# Designing a minibinder against a UPF0302 domain-containing protein

The target is a UPF0302 domain-containing protein from Aerococcaceae.

Target sequence: MASNENKRQFIEWIMKNFKHVHPTVNFLMKYLASHPELLDRIEFSDASKYAPNGLFISYQENPMNPFVYYKGPHKYTDSNQAFHDIRLNQLRDDITYYIELDIPNYYQEVFSFDIYKNNPYIPAEDHQLDQLDHYLSQLSSQTKLKDLEQQFDQAIERSSFEEAEVLLKQIHAIRGELS

Starting binder sequence: SPRERARRAKRRLIYFFIEEGIRPSSEVDPEIREEAAEFGFGERDLEEALAAARALGTRYRVDFRRDRFVPREEAR

Co-folded model of the target and the binder:
């Protein structure tokens, strides 16, 4: 579970370095930072649209949708309505808000603050991304195989036959996975 | 949404770099650069993905199928 102090520090960093085009979003961030009970119920993540309570907040210069609140199947772009709803549910302990920010270096920042949490509501498989995953996995294995084959050749050239035998075993294992 | 698809694709590239091991951008295979370009990633996106993988790689492994970072049990 991510530390509330880390979440608070990240929100303070956001408020220092970015201003949202909706003033209410800036108030929302300040409100979250000052309320430990809400800090307990927010998580910084991805794909907020799939969460039962998701927030997408863009600090880009000219965003198409600078703010979106996803509540079940519903989508609200009025940040005042969203802030009101969050305050009304502030004492509920069964709601978690999954917040996705559109800022430069988002992943680097949330991991540096140690506040990233996987969104458990992301669909398990996506046909488009399955194809990318297969391609990247095959490239990783092929790249590793090429590196091992080069090391094997070098070991043979140096007459390091014990090393070559270890490398050949590794090469055979990867070739088996690729077939 | 196109924007969401691009963010998920960027996350998959981060997964790949975690699995492959972190390298300077100058040593990234040209085939990976070509594939990244087909998803609209330029050199800046590649550098951001490598930086993220570096920030995470010692603490997390990846689950490509579930689209998740998984804490390493052995890295406590």
């Amino acid at each position: 579970m991510a530390s509330n102090e880390n979440k608070r520090q990240f929100i303070e960093w956001i408020m220092k370095n970015f201003k949202h085009v909706h003033p209410t979003v800036n108030f929302l961030m300040k409100y979250l930072a000052s309320h430990p009970e809400l800090l307990d119920r927010i998580e910084f993540s991805d794909a907020s649209k799939y969460a039962p309570n998701g927030l997408f907040i863009s600090y880009q210069e000219n965003p198409m949708n600078p703010f979106v609140y996803y509540k079940g199947p519903h989508k609200y772009t009025d940040s005042n309505q969203a802030f009101h709803d969050i305050r009304l549910n502030q004492l509920r302990d069964d709601i978690t808000y999954y917040i996705e920010l559109d800022i430069p270096n988002y992943y680097q920042e949330v991991f540096s603050f140690d506040i990233y949490k996987n969104n458990p509501y992301i669909p398990a498989e996506d046909h488009q991304l399955d194809q990318l995953d297969h391609y990247l996995s095959q490239l990783s294995s092929q790249t590793k195989l090429k590196d091992l084959e080069q090391q094997f050749d070098q070991a043979i050239e140096r007459s390091s036959f014990e090393e070559a035998e270890v490398l050949l075993k590794q090469i055979h294992a990867i070739r088996g996975e690729l077939s | 949404s196109p924007r969401e698809r691009a963010r998920r694709a960027k996350r998959r590239l981060i997964y790949f770099f975690i699995e492959e091991g972190i390298r300077p951008s100058s040593e990234v295979d040209p085939e990976i650069r070509e594939e990244a370009a087909e998803f609209g990633f330029g050199e800046r996106d590649l550098e951001e993905a490598l930086a993220a993988a570096r920030a995470l790689g010692t603490r997390y492994r990846v689950d490509f199928r579930r689209d998740r970072f998984v804490p390493r049990e052995e890295a406590r």

All structures and outcomes here are computed predictions, untested by experiment.

## F39M + E48Q + R68I

F39M + E48Q + R68I is expected to reduce affinity sharply. In the starting design, our first baseline, binder Phe39, Glu48 and Arg68 lie against target Leu132, Asn105 and Asn118, respectively. The mutant has no reliably placed complex, so we cannot tell which change matters.

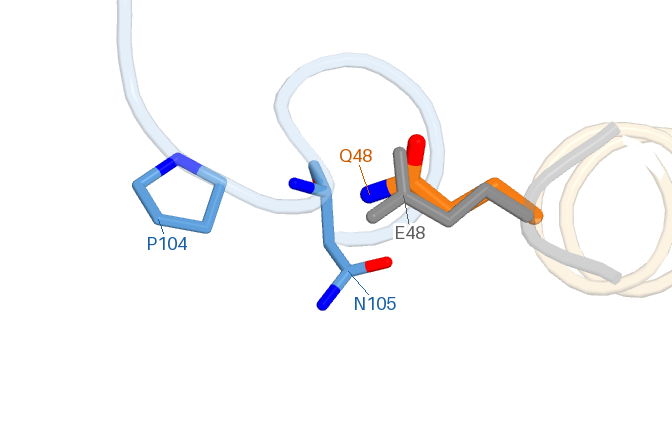
E48Q near target Pro104 and Asn105, with the mutant overlaid on the baseline pose (old side chain gray, new orange, target residues blue). The close-ups each come from a single predicted structure, whose polar contacts are dashed; some don't hold up in repeat predictions, and the text doesn't count them.

## E48T + L56Y + R59W

A large drop in affinity is also expected for E48T + L56Y + R59W. All three sit in the binder's third helix, where Glu48 meets target Asn105, Leu56 meets Phe111, and Arg59 hydrogen-bonds to the Phe111 backbone and pairs with Asp114. Tryptophan cannot make that salt bridge, a possible cause, but the mutant's pose is too uncertain to check.

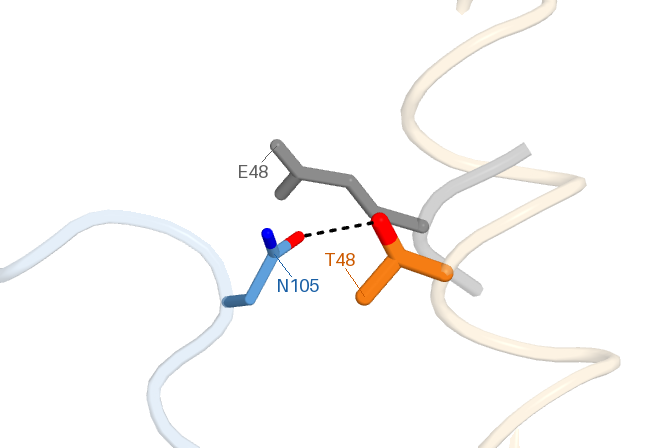
E48T beside target Asn105.

## R68T

R68T alone is expected to reduce affinity greatly. Arg68, on the binder's second strand, rests against Asn118 in a target loop. With threonine, no dependable binding mode emerges, suggesting that a short, branched side chain serves this site poorly.

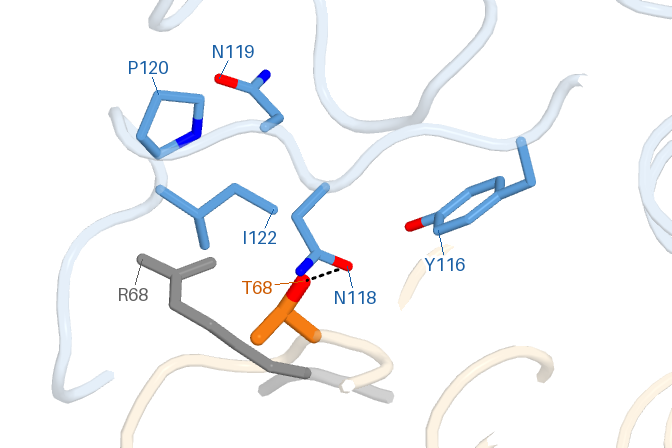
R68T with target Tyr116, Asn118, Asn119, Pro120 and Ile122.

## E4T + R12F + R68Y

For E4T + R12F + R68Y, expected affinity falls steeply. In the binder's first helix, Glu4 forms a salt bridge with target Lys49, while Arg12 forms one with Asp133 and leans on Leu132. The mutant removes both charges and alters the Asn118 contact. Any of these could explain why its placement is unresolved.

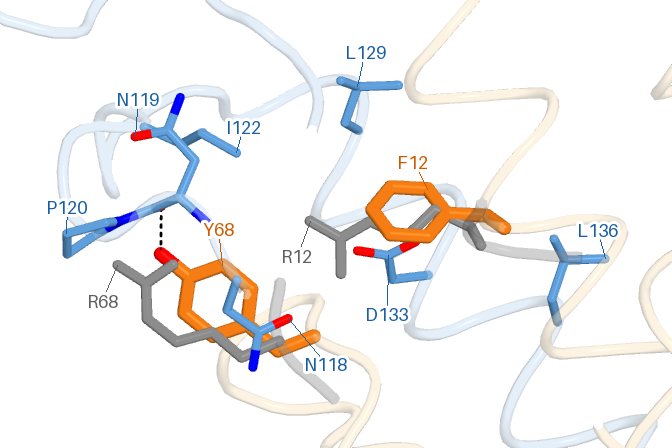
R12F and R68Y near target Leu129, Asp133, Leu136 and Asn118.

## F39I + L56F + R68Q

F39I + L56F + R68Q is expected to leave affinity about unchanged, and the baseline stays. The new side chains keep the old target partners: Ile39 touches Leu132, Phe56 touches Phe111, and Gln68 touches Asn118. The pose shifts, with binder Arg3 taking over target Phe56 and Glu100 from Arg7, which replaces Arg11 against Asp46.

Position 68 thus need not be charged in this combination. Glutamine may suffice because, like arginine, it is flexible and polar.

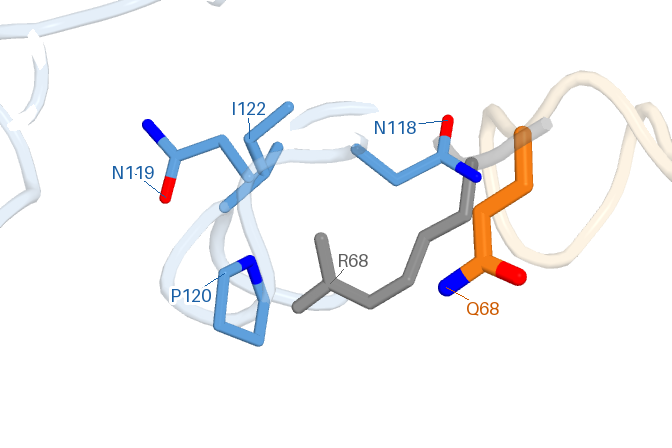
R68Q beside target Asn118, Asn119, Pro120 and Ile122.

## A52K

The single substitution A52K is expected to reduce affinity severely. Ala52, in the binder's third helix, only grazes target Tyr107, yet lysine leaves no convincing pose. There may be too little room for a long, charged side chain.

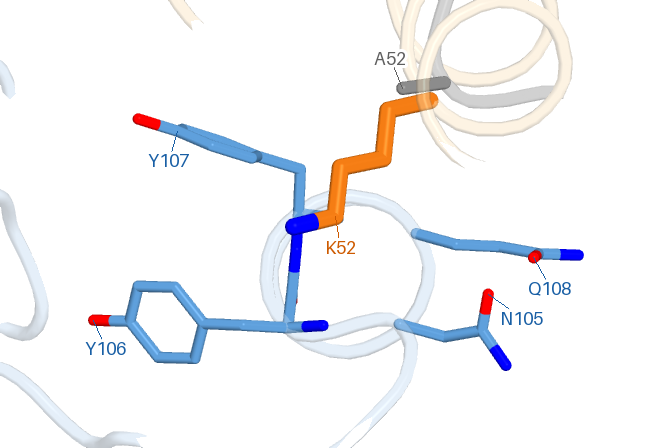
A52K overlaid on the baseline pose, near target Asn105, Tyr106, Tyr107 and Gln108.

## R5K + A9F + R12D

With R5K + A9F + R12D, we expect much lower affinity. Binder Arg5 has no lasting partner, Ala9 brushes target Leu132, and Arg12 pairs with Asp133. Aspartate could repel that partner, and phenylalanine could crowd Leu132, but the mutant's uncertain pose confirms neither.

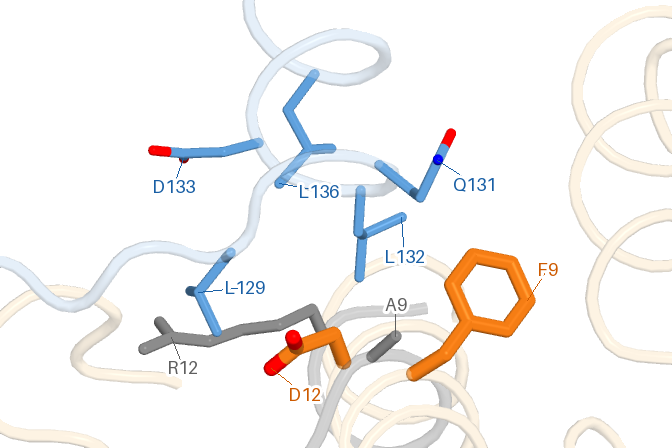
R12D and A9F near target Leu129, Leu132, Asp133 and Leu136.

## R11Y

R11Y is expected to reduce affinity by a wide margin. Arg11, in the binder's first helix, lies against target Tyr107 and forms a salt bridge with Asp46. Tyrosine offers a rigid ring with no positive charge, and the complex is no longer well defined. Arginine's charge and reach probably both help.

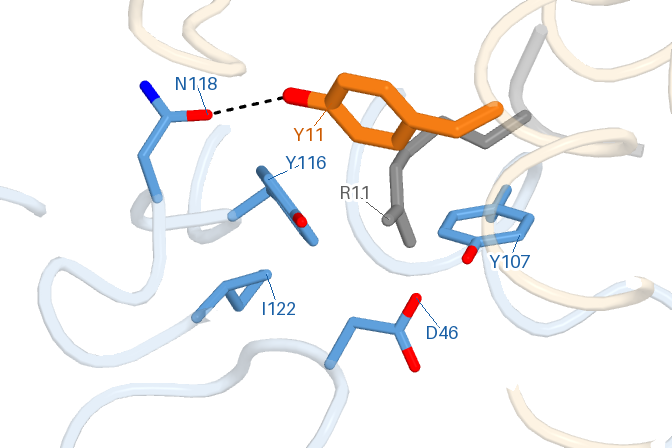
R11Y among target Asp46, Tyr107, Tyr116, Asn118 and Ile122.

## R12Y + I14K + E35P

Affinity is expected to drop heavily with R12Y + I14K + E35P. The mutant gives up binder Arg12's bridge to target Asp133, puts a charge where Ile14 meets Tyr107, and places helix-breaking proline where Glu35 meets Tyr135. Each is a plausible liability, and there is no trustworthy pose to separate them.

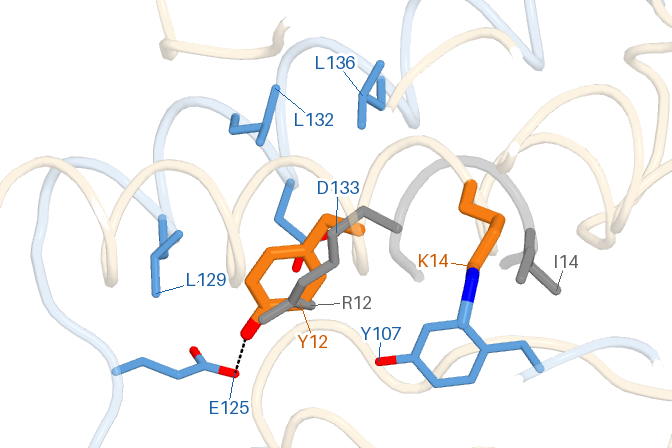
R12Y and I14K near target Tyr107, Leu129, Leu132 and Asp133.

## R5L

R5L is expected to enhance affinity and becomes the baseline. Arg5, early in the binder's first helix, had no stable target contact, whereas leucine settles against target Leu129. Burying nonpolar surface there likely helps. Elsewhere, binder Asp67 gains target Ile122 and Phe69 gains Tyr107, although Arg59 loses its bridge to Asp114.

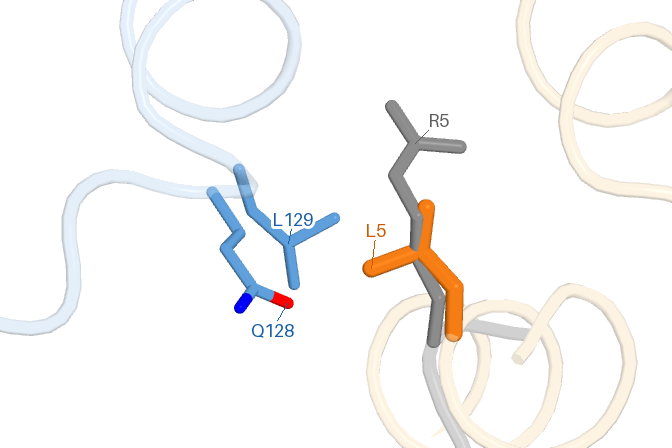
R5L beside target Gln128 and Leu129.

## E35R + A36M + A55E

Added to Leu5, E35R + A36M + A55E is expected to enhance affinity further, and all three are carried forward. In the binder's second helix, Arg35 keeps the contact with target Tyr135, and Met36 just reaches Leu132, where alanine had no steady partner. In the third helix, Glu55 presses against Gln108, which alanine only skimmed.

Binder Asp29 also gains target Leu139 and Ile32 gains Tyr135, while Leu13 loses Leu136. Longer side chains may fill out the interface, but none can be credited individually.

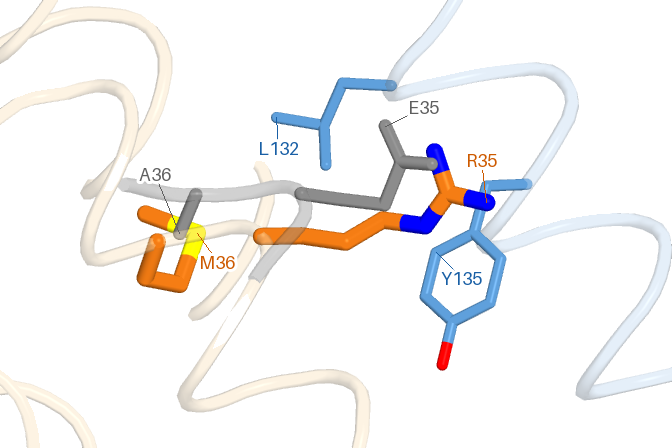
E35R and A36M with target Leu132 and Tyr135.

## I14V + F39Q + R44A

I14V + F39Q + R44A is expected to reduce affinity substantially. In the baseline, binder Ile14 touches target Tyr107, Phe39 covers Leu129 and Leu132, and Arg44 grazes Pro104. None of the smaller replacements holds a steady contact, and binder Ile32 leaves Tyr135. Arg59 gains a hydrogen bond to the Phe111 backbone, apparently too little to offset the lost packing.

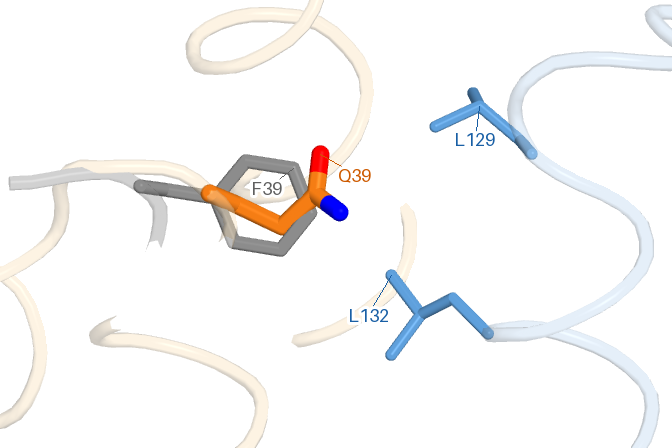
F39Q near target Leu129 and Leu132.

## P24S + F39Q + R44A

Expected affinity also declines with P24S + F39Q + R44A, though less steeply. Binder loop position 24 has no steady contact either way. Gln39 keeps target Leu132 but loses Leu129, and Ala44 misses Pro104. Binder Asp29, Ile32 and Glu55 lose Leu139, Tyr135 and Gln108, respectively, which may outweigh gains at Arg12, Phe41 and Arg59.

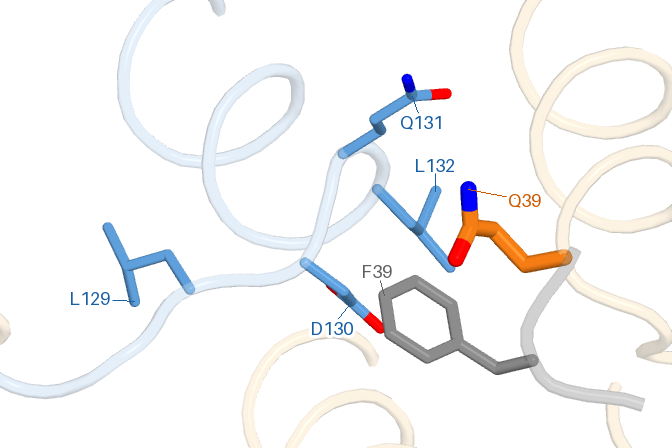
F39Q with target Leu129, Asp130, Gln131 and Leu132.

## I18V + F39Q + R54E

I18V + F39Q + R54E is expected to enhance affinity, making this mutant the baseline. Binder positions 18 and 54 have no persistent target contact before or after. Gln39 keeps target Leu132 and trades Leu129 for Tyr135. Binder Arg12 gains packing on Leu132 and Asp133, and Met36 on Leu136, while Asp29 and Ile32 lose their contacts around Tyr135 and Leu139.

F39Q also appears in the two preceding mutants, so it cannot be judged apart from its companions.

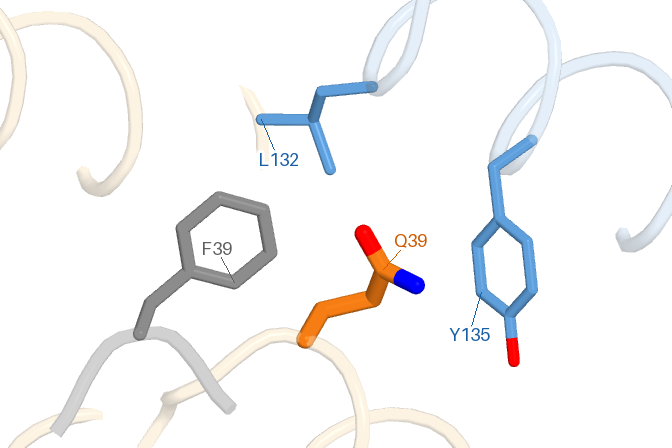
F39Q beside target Leu132 and Tyr135, with the previous binder overlaid on the new pose.

## I14V + E31I + R66N

A major loss of affinity is expected from I14V + E31I + R66N. Binder Val14 still touches target Tyr107, Ile31 loses glutamate's faint contact with Lys146, and loop position 66 has no steady partner either way. Binder Arg3 gains target Met64, and Arg59 loses its bridge to Asp114. These modest changes do not readily explain so large an effect.

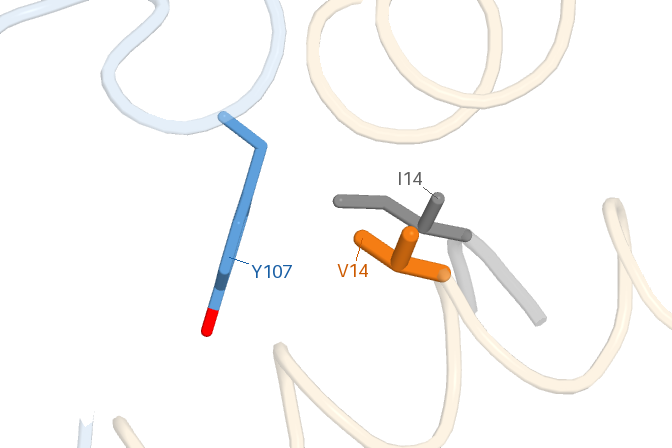
I14V beside target Tyr107.

## K10L + I14V + R66N

K10L + I14V + R66N is expected to reduce affinity, but less than the previous mutant. Binder Leu10 reaches target Tyr107, which lysine did not steadily contact, while Val14 now only brushes it. Asn66 remains without a partner, and binder Glu55 loses Gln108. Leucine may partly compensate for the shorter valine, though this is not tested separately.

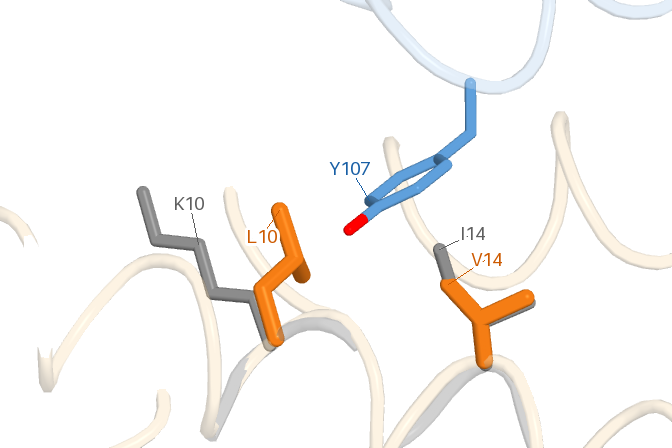
I14V and K10L around target Tyr107.

## R66N

By itself, R66N is expected to reduce affinity dramatically. Neither side chain makes a lasting target contact, and the only loss is binder Arg12's packing against target Asp133. The contacts do not explain the result, although arginine might support the binder's loop or attract the acidic target. This substitution could account for the two preceding declines, so they say little about Val14.

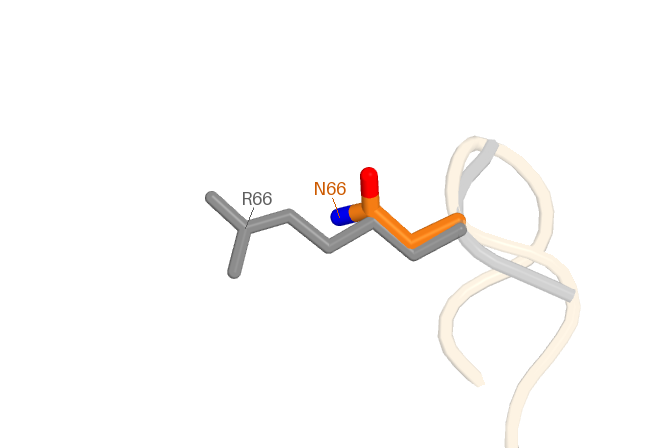
R66N, with no target residue close enough to show.

## T58D

No appreciable change in affinity is expected from T58D, so the baseline keeps threonine. Neither residue at this site in the binder's third helix engages the target steadily, which probably explains why the added charge is tolerated.

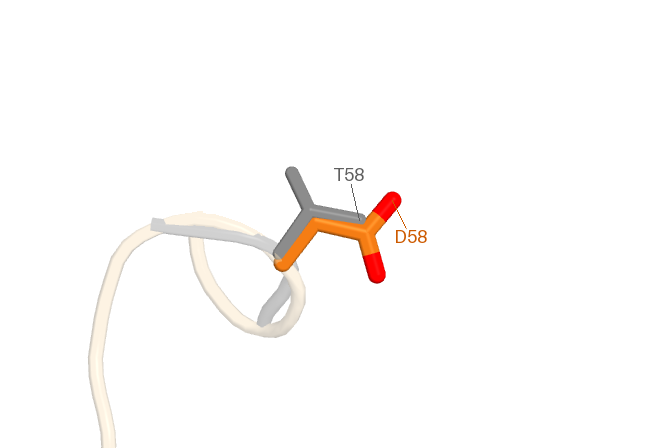
T58D, with no target residue near enough to draw.

## The final design

The best design carries R5L + I18V + E35R + A36M + F39Q + R54E + A55E. It has a confidently modelled interface and is expected to bind far more tightly than the starting design.

Final binder sequence: SPRELARRAKRRLIYFFVEEGIRPSSEVDPEIRERMAEQGFGERDLEEALAAAEELGTRYRVDFRRDRFVPREEAR

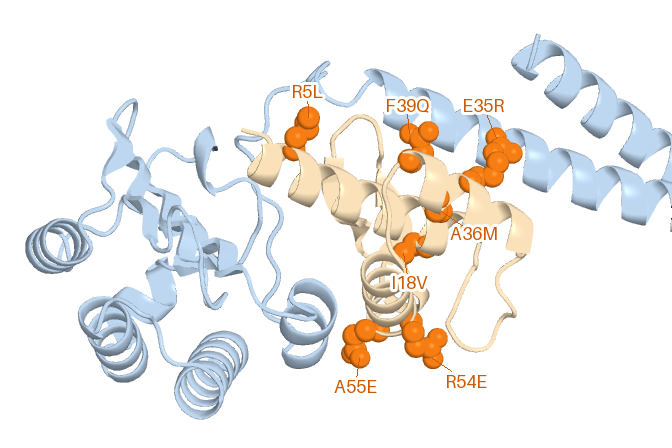
The final complex, with the target pale blue, the binder pale orange and the substituted side chains as orange spheres.

## What this target wants from a binder

The predictions favor a first helix that presents arginines to the target's acidic residues: Arg7 to Glu100 and Asp102, Arg8 to Asp126, Arg11 to Asp46, and Arg12 to Asp133. Of these, only Arg11 is tested alone. Binder Glu4 supplies the opposite charge to target Lys49.

They also favor covering the target's exposed leucines and aromatic rings. Binder Leu5 against Leu129 is the one gain isolated to a single substitution. Phe16 and Met36 cover Leu136, while Arg35 and Gln39 meet Tyr135, showing that long polar side chains can pack too. Nonpolar Ile14, Leu56 and Phe69 together cover Tyr107 and Phe111. Nearby, binder Glu55 reaches Gln108, and Arg59 engages Asp114 and the Phe111 backbone.

Finally, the predictions favor keeping binder position 52 small, position 68 flexible and polar, and Arg66 intact despite its lack of contacts. They argue against tyrosine at 11, lysine at 52, asparagine at 66 and threonine at 68, each expected to reduce affinity sharply on its own.